Biochemist: The target is a DUF6894 domain-containing protein from Bosea.

Target sequence: MPKFRVTSNDPQGSSRQSIDYPSEQAASDDAQRSLADMAKDALPDGKRAHFKVRVEDQAGEEVYCGSLDFQGHGREKREGRDTTES

Starting nanobody, numbered sequentially along the chain: QVQLQESGGGLVQPGGSLRLSCAASGFTVSTSSMSWVRQAPGEGREWVSFISGNRGYTYYADSVKGRFTIARDNVKNTLYLLMDSLKSDDTAVYYCAKLGYRGGGHLDIYWGQGTQVTVSS

Structure prediction before any mutation:
């Protein structure tokens, strides 16, 4: 059973572990889902975050790398933007 | 949090059938990638089957292809392993597994407690 090394990062930290998958495609699919799960659960109160998941085979070759760079903002204070004045 | 609890194991004769269940909470099974893994006495854990996220592509170890079927049930939020044509080599503790986010950039494999399957004449 092939093992893959999965490395994950968010703004708070990182982890790494070996996981068995039936193929590179299965490992890549799971990593991509996990990246989405990280973003869903770990979105910051602030406006920016970066998330990453990387997968390597037993030879150390990268078989998948996904990242998300989140930028968001709420409603800004409305400035009086007049289109015309009479 | 991710929580998993396997059930449905037991003693069965060769050629018999069992259905294992993995009740899950803390995430939606029907859109998640999940695995079945087994461990025989004195051996390491052996991957058995995998089902991918939303698309639901299924994968099986060669040793179980054509005999085992992985499936998800949206209503019960449960992963299944349907095992047919069981052989003595299938004797093991079976675990369901989910790669999950634990916070702080940590992805970890969540495991259930396992359910024993014993195939003997």
């Amino acid at each position: 059973m092939p093992k893959f090394r999965v490395t994950s990062n968010d703004p708070q930290g990182s982890s790494r572990q070996s996981i068995d998958y039936p193929s590179e495609q299965a490992a890549s699919d799971d990593a991509q889902r996990s990246l989405a799960d990280m973003a869903k659960d770990a979105l910051p109160d602030g406006k920016r975050a970066h998330f990453k998941v990387r997968v390597e085979d037993q030879a150390g070759e990268e078989v998948y790398c996904g990242s998300l760079d989140f930028q968001g903002h709420g409603r800004e204070k409305r400035e009086g933007r007049d289109t015309t004045e009479s | 949090q991710v929580q998993l609890q396997e059930s449905g194991g037991g003693l069965v004769q060769p050629g018999g059938s069992l259905r294992l269940s993995c009740a899950a909470s803390g995430f939606t099974v029907s859109t998640s990638s999940m695995s079945w893994v087994r461990q025989a006495p004195g051996e390491g854990r052996e991957w058995v089957s995998f089902i991918s996220g939303n698309r639901g592509y299924t994968y099986y170890a060669d040793s179980v292809k054509g005999r085992f079927t992985i499936a998800r049930d949206n209503v019960k939020n449960t992963l299944y392993l349907l095992m047919d044509s069981l052989k003595s080599d299938d004797t093991a503790v079976y675990y369901c597994a989910k790669l999950g986010y634990r916070g702080g950039g940590h992805l970890d494999i969540y495991w259930g407690q396992g359910t024993q399957v014993t195939v003997s004449s």

Structural biologist: Every structure and effect here comes from a model's assessment of the interface, not from measurement.

Biochemist: What does the first step, G104S+G105S in the binder's CDR3, do?

Structural biologist: Predicted binding is weaker. Gly104 only brushes the target, while Gly105's backbone hydrogen-bonds to target Ser8, Asp10 and Ser15. Serines might restrict this loop, but the variant has no reliable placement to show it.

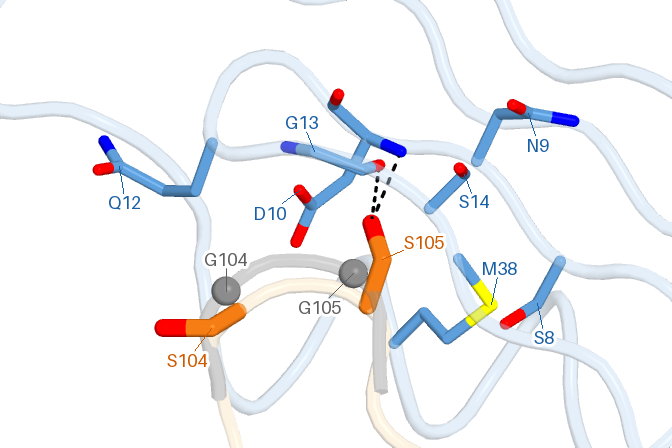
G104S+G105S near target Ser8 and Asp10, with old side chains gray, new ones orange and target residues blue. Here and below, any dashes link polar atoms that lie close in one sampled model; only those that persist from model to model count as bonds in the text.

Biochemist: And G103K+G105Y?

Structural biologist: That is predicted to impair binding. Binder Gly103 has no stable partner, so tyrosine disturbing Gly105's backbone bonds is plausible, though the new contacts are uncertain.

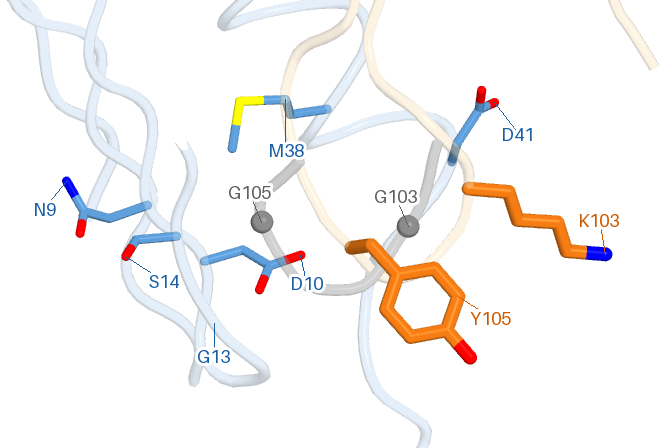
G103K+G105Y overlaid on the earlier pose, near target Asp10 and Met38.

Biochemist: What about L99Y+Y101W?

Structural biologist: Predicted binding is stronger, making this the incumbent. Binder residue 99 keeps target Ile19 and trades Asp30 for Tyr21, an aromatic partner for its new ring. Residue 101 gives up its hydrogen bond to target Asp10 for one to Asp41, and lies against Asp37 and Met38. The larger rings may fit better, outweighing losses that include binder Lys98's salt bridge to target Asp37.

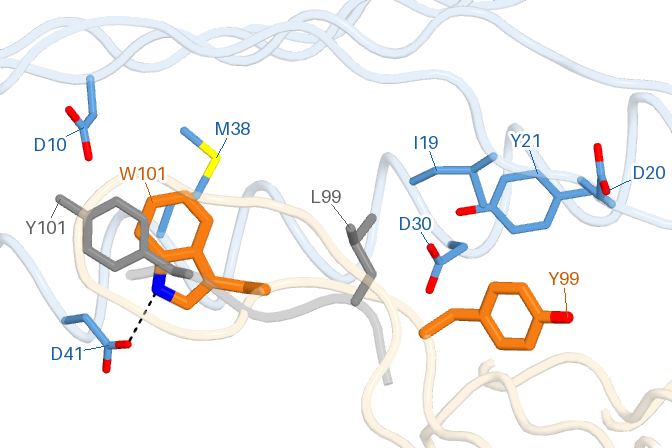
L99Y+Y101W with target Ile19, Tyr21, Met38 and Asp41.

Biochemist: From there, how does Y99D+L107F fare?

Structural biologist: It is a large predicted loss, with no dependable pose. Aspartate puts charge where a ring meets target Ile19 and Tyr21, and phenylalanine may crowd binder Leu107's spot against target Val6.

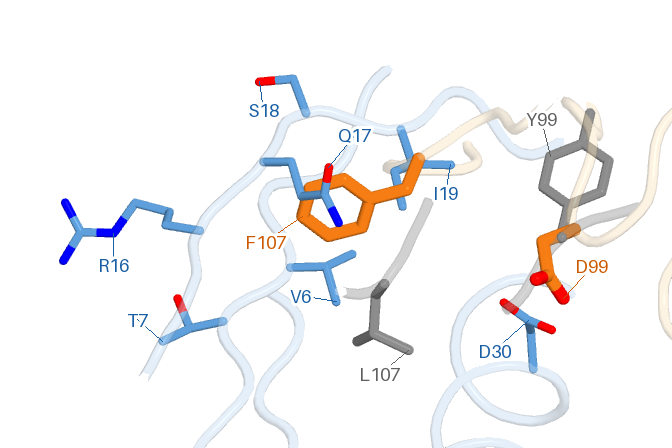
Y99D+L107F overlaid on the earlier pose, near target Val6 and Ile19.

Biochemist: What of S33H+S52Y, in CDR1 and CDR2?

Structural biologist: The design is far less likely to bind, by the model. Binder Ser33 rests against target Asp30, and Ser52 grazes target Asp29. Rings may be too bulky here, although their placement is unresolved.

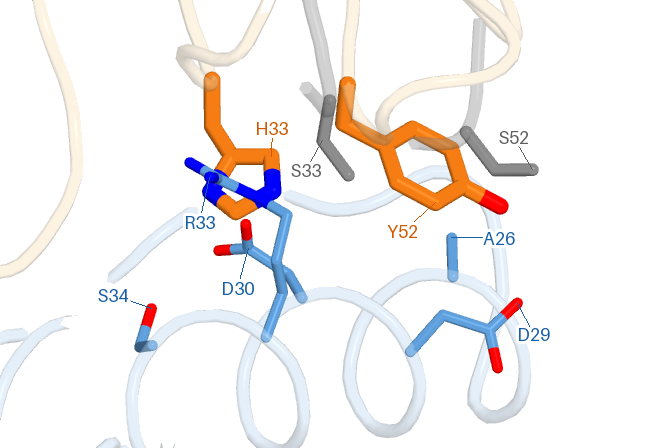
S33H+S52Y with target Asp29 and Asp30.

Biochemist: And G100S+D108P, in CDR3?

Structural biologist: It is predicted to be harmful. Gly100 lightly touches target Asp30 and Ser34, as Asp108 does target Gln17. Such faint contacts explain little; altered loop geometry is one possibility.

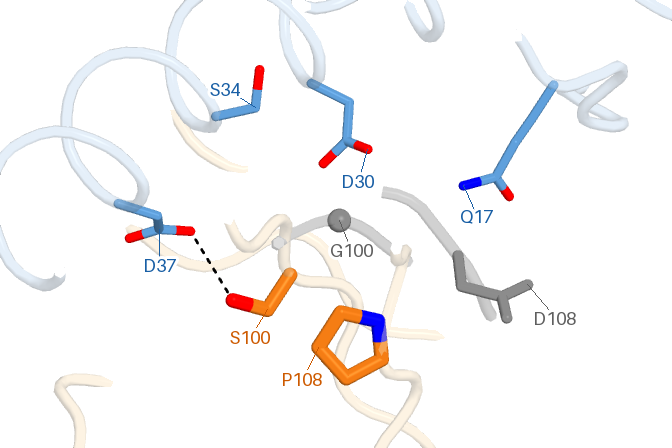
G100S+D108P with target Gln17, Asp30 and Ser34.

Biochemist: What happens with F50L+G105Y?

Structural biologist: Predicted binding is much weaker, and the pose is uncertain. Leucine removes the CDR2 ring nestled against target Tyr21, Pro22 and Ala26, while tyrosine may disrupt Gly105's backbone bond to target Ser15.

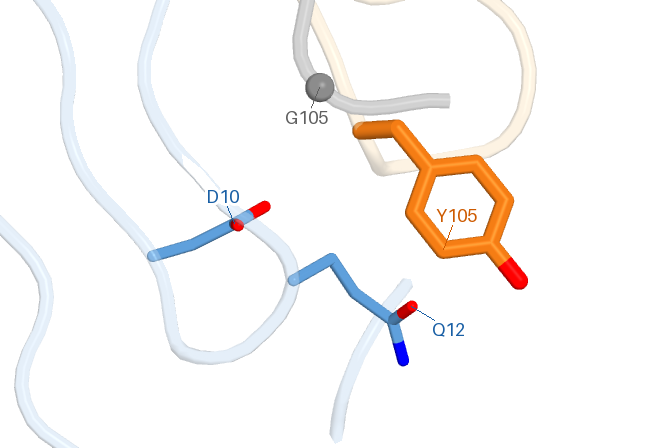
G105Y with target Asp10 and Gln12.

Biochemist: How about W101Y+D108R?

Structural biologist: That gives a predicted loss. Tyrosine may not reproduce tryptophan's fit against target Asp37, Met38 and Asp41. But arginine also reverses a charge beside target Gln17, and no trustworthy pose separates these effects.

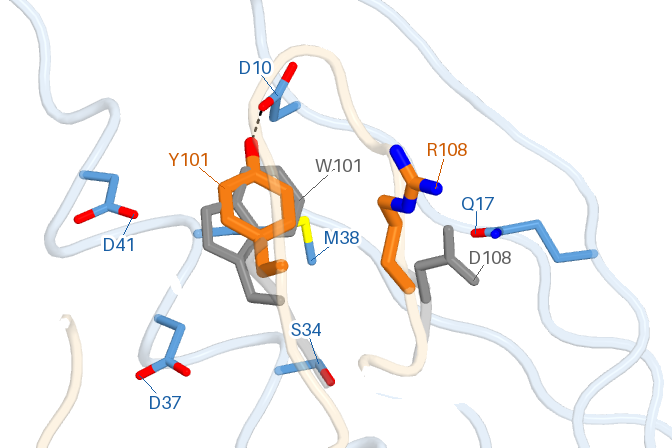
W101Y+D108R with target Gln17, Met38 and Asp41.

Biochemist: And R55G+L107P?

Structural biologist: The pair is predicted to impair binding. It removes binder Arg55's salt bridge to target Asp29 and the leucine touching target Val6. Proline could also distort CDR3, though the new geometry is unsettled.

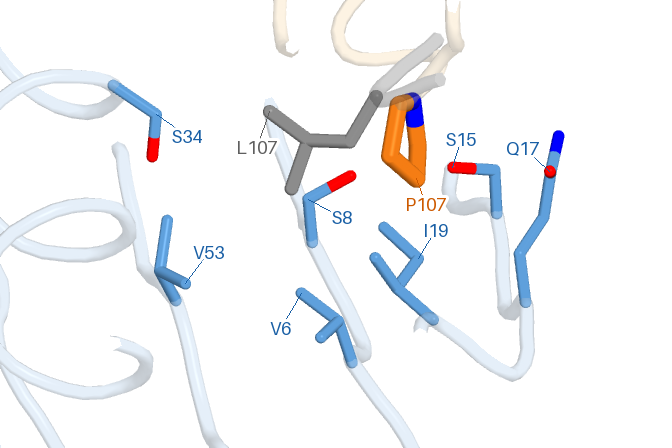
L107P with target Val6, Ser8 and Val53.

Biochemist: What does S52A+G103K do?

Structural biologist: Predicted binding is weaker. Binder Ser52 only skims target Asp29, and Gly103 has no regular partner, so the contacts leave this unexplained.

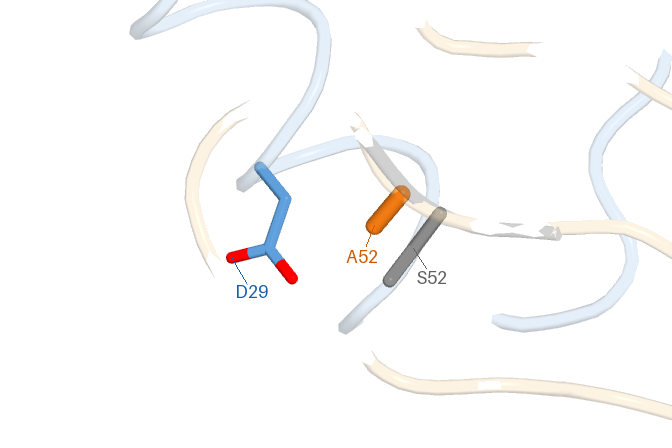
S52A with target Asp29.

Biochemist: What about Y59F+D108N?

Structural biologist: It is less likely to bind, by the model. Tyr59 in CDR2 lies on target Pro22 and Ala26 and hydrogen-bonds to Ser23. Losing its hydroxyl may matter, but so may neutralizing binder Asp108; the model cannot place the variant reliably.

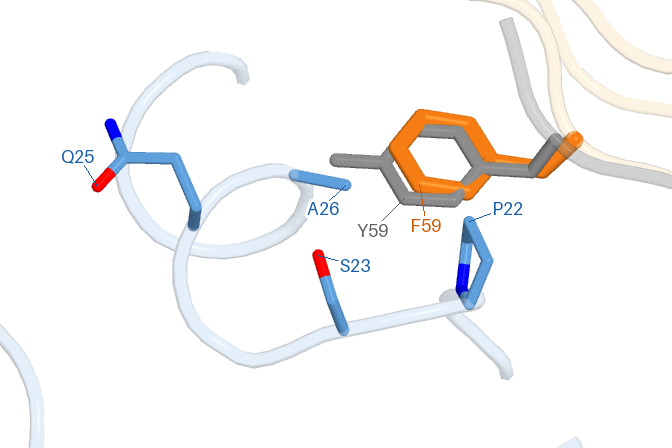
Y59F with target Pro22, Ser23 and Ala26.

Biochemist: And R55N+Y99K?

Structural biologist: This step is predicted to be harmful, with no clear pose. Asparagine cannot keep the salt bridge to target Asp29, and charged lysine probably suits target Ile19 and Tyr21 less than a ring does.

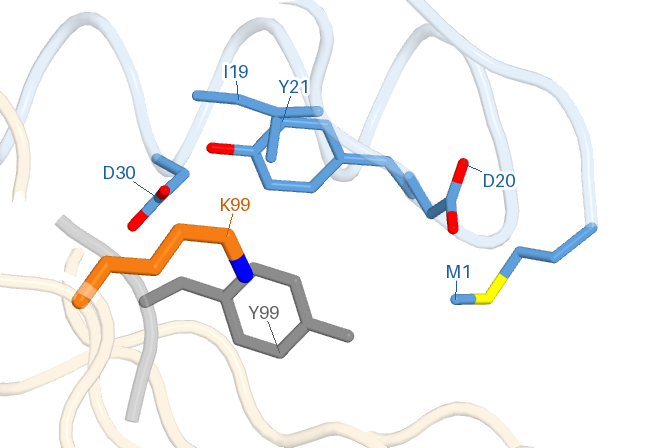
Y99K with target Ile19 and Tyr21.

Biochemist: How does N54S+G100S fare?

Structural biologist: It brings a predicted loss. Both original residues make only glancing contacts, Asn54 with target Arg33 and Gly100 with target Asp30 and Ser34. G100S now appears in two losing pairs, hinting that the loop needs glycine's flexibility there.

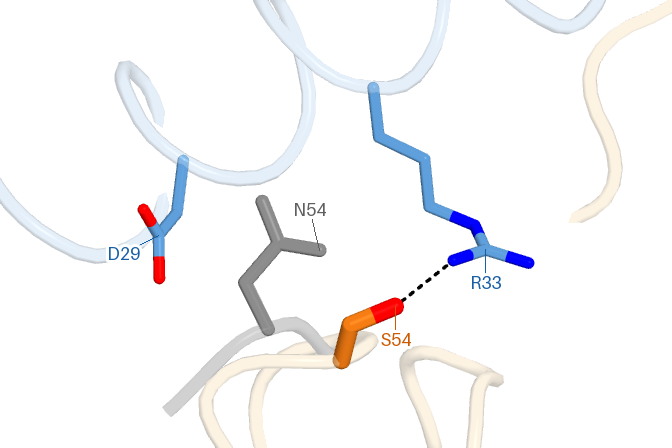
N54S with target Asp29 and Arg33.

Biochemist: What of Y99I+W101L?

Structural biologist: Predicted binding is far weaker, with no convincing placement. The rings against target Ile19, Tyr21 and Met38 are gone, and leucine's side chain cannot hydrogen-bond to target Asp41. Hydrophobicity alone seems insufficient.

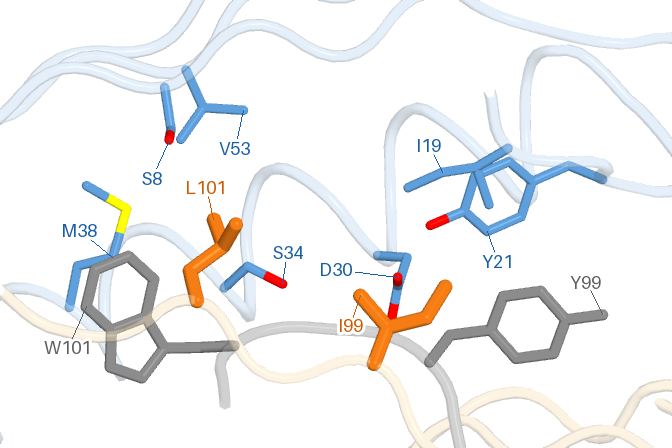
Y99I+W101L with target Ile19, Tyr21 and Met38.

Biochemist: And S52T+N54S?

Structural biologist: This is predicted to improve binding and becomes the incumbent. Where Ser52 grazes target Asp29, Thr52 sits against target Ala26, perhaps through its added methyl. Binder residue 54 shifts its light touch from target Arg33 to Asp29, and binder Ile109 loses contact with target Ile19. Neither substitution can take sole credit.

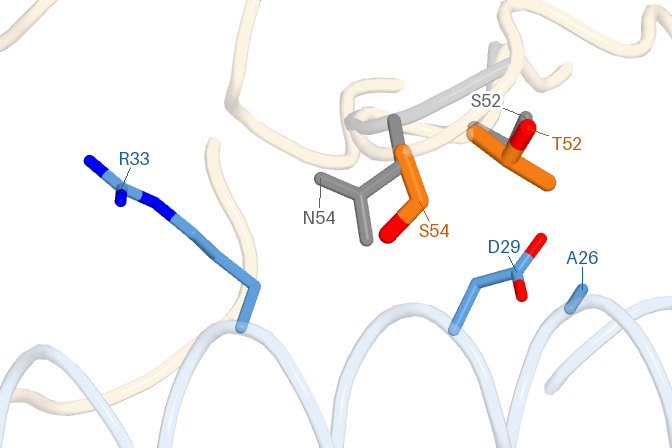
S52T+N54S with target Ala26, Asp29 and Arg33.

Biochemist: On that background, what does G105S+H106F do?

Structural biologist: Predicted binding is about unchanged, so the incumbent stays. Ser105 loses glycine's backbone bond to target Ser15, while Phe106 keeps histidine's contact with target Gln17 and adds Ser15. The two effects may cancel.

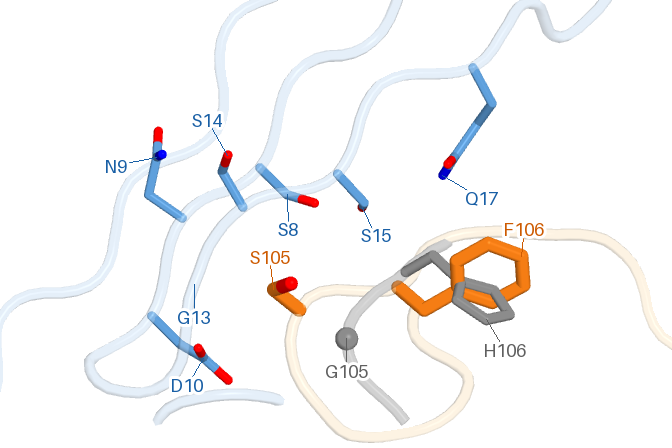
G105S+H106F with target Ser15 and Gln17.

Biochemist: How about F50L+Y59S?

Structural biologist: That is a large predicted loss. It removes both rings covering target Pro22 and Ala26, including the tyrosine bonded to target Ser23. Shorter side chains probably cannot span this patch, though their positions are uncertain.

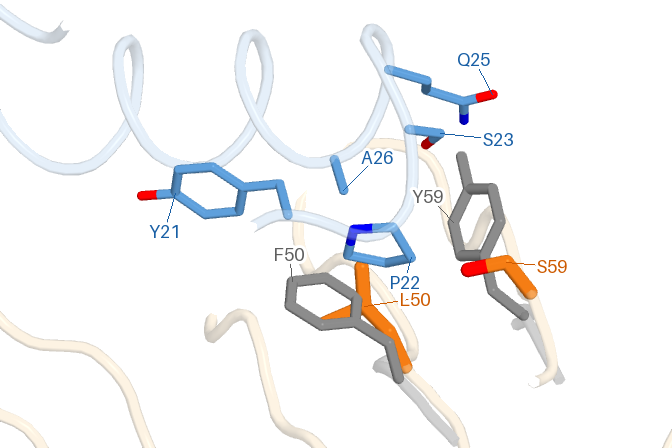
F50L+Y59S with target Tyr21, Pro22, Ser23 and Ala26.

Biochemist: And R55G+L107I?

Structural biologist: It is a predicted gain, and both substitutions are kept. Binder Arg55 has no lasting contact in this incumbent, nor does glycine. Leu107 touches target Val6 and Ser34; isoleucine adds target Ser8 and Val53 but loses a backbone bond to Gln17. Its branching may fit better, although R55G could also contribute.

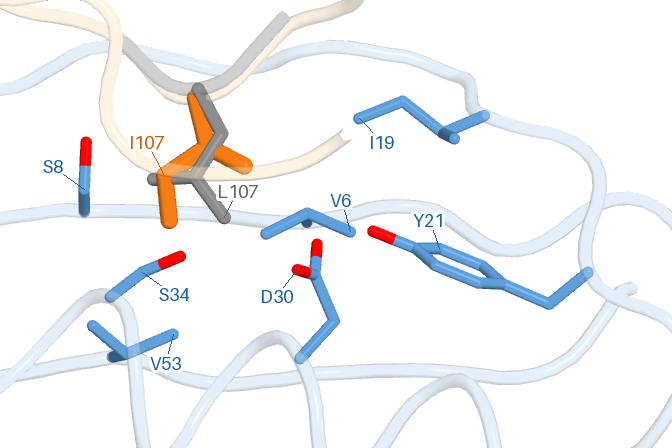
L107I with target Val6, Ser8, Ser34 and Val53.

Biochemist: Which design is best overall?

Structural biologist: The one carrying S52T+N54S+R55G+L99Y+Y101W+L107I. Its predicted binding is far stronger than the starting design's, with moderate confidence in the interface.

Final sequence: QVQLQESGGGLVQPGGSLRLSCAASGFTVSTSSMSWVRQAPGEGREWVSFITGSGGYTYYADSVKGRFTIARDNVKNTLYLLMDSLKSDDTAVYYCAKYGWRGGGHIDIYWGQGTQVTVSS

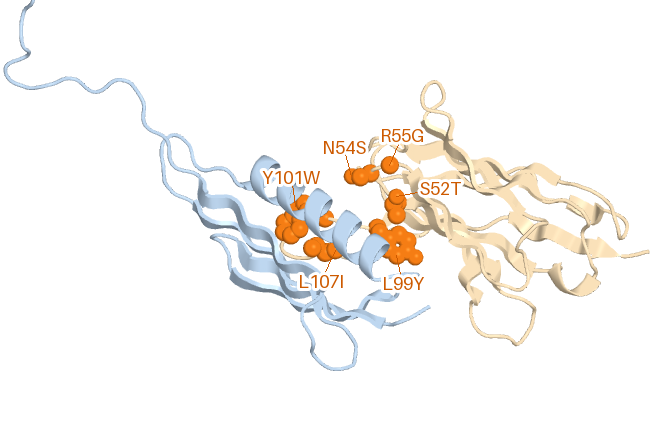
The final complex, with the target pale blue, the binder pale orange and changed side chains as orange spheres.

Biochemist: So what does this target want from a binder?

Structural biologist: The predictions favor aromatic side chains on three patches: binder Phe50 and Tyr59 over target Pro22 and Ala26, binder Tyr99 against target Ile19 and Tyr21, and binder Trp101 against target Asp37 and Met38. Tyr59 and Trp101 also supply hydrogen bonds, to target Ser23 and Asp41 respectively.

They also favor a branched aliphatic residue at binder 107, reaching target Val6 and Val53, and small residues along the target helix: binder Ser33, Thr52, Ser54 and Gly100. In the final model, Ser54 hydrogen-bonds to target Asp29 and Arg33.

In the binder, they disfavor removing those rings, charge at 99, bulk at 33 and 52, tyrosine at 105, and proline at 107 or 108. Because every step pairs two substitutions, each preference remains an inference.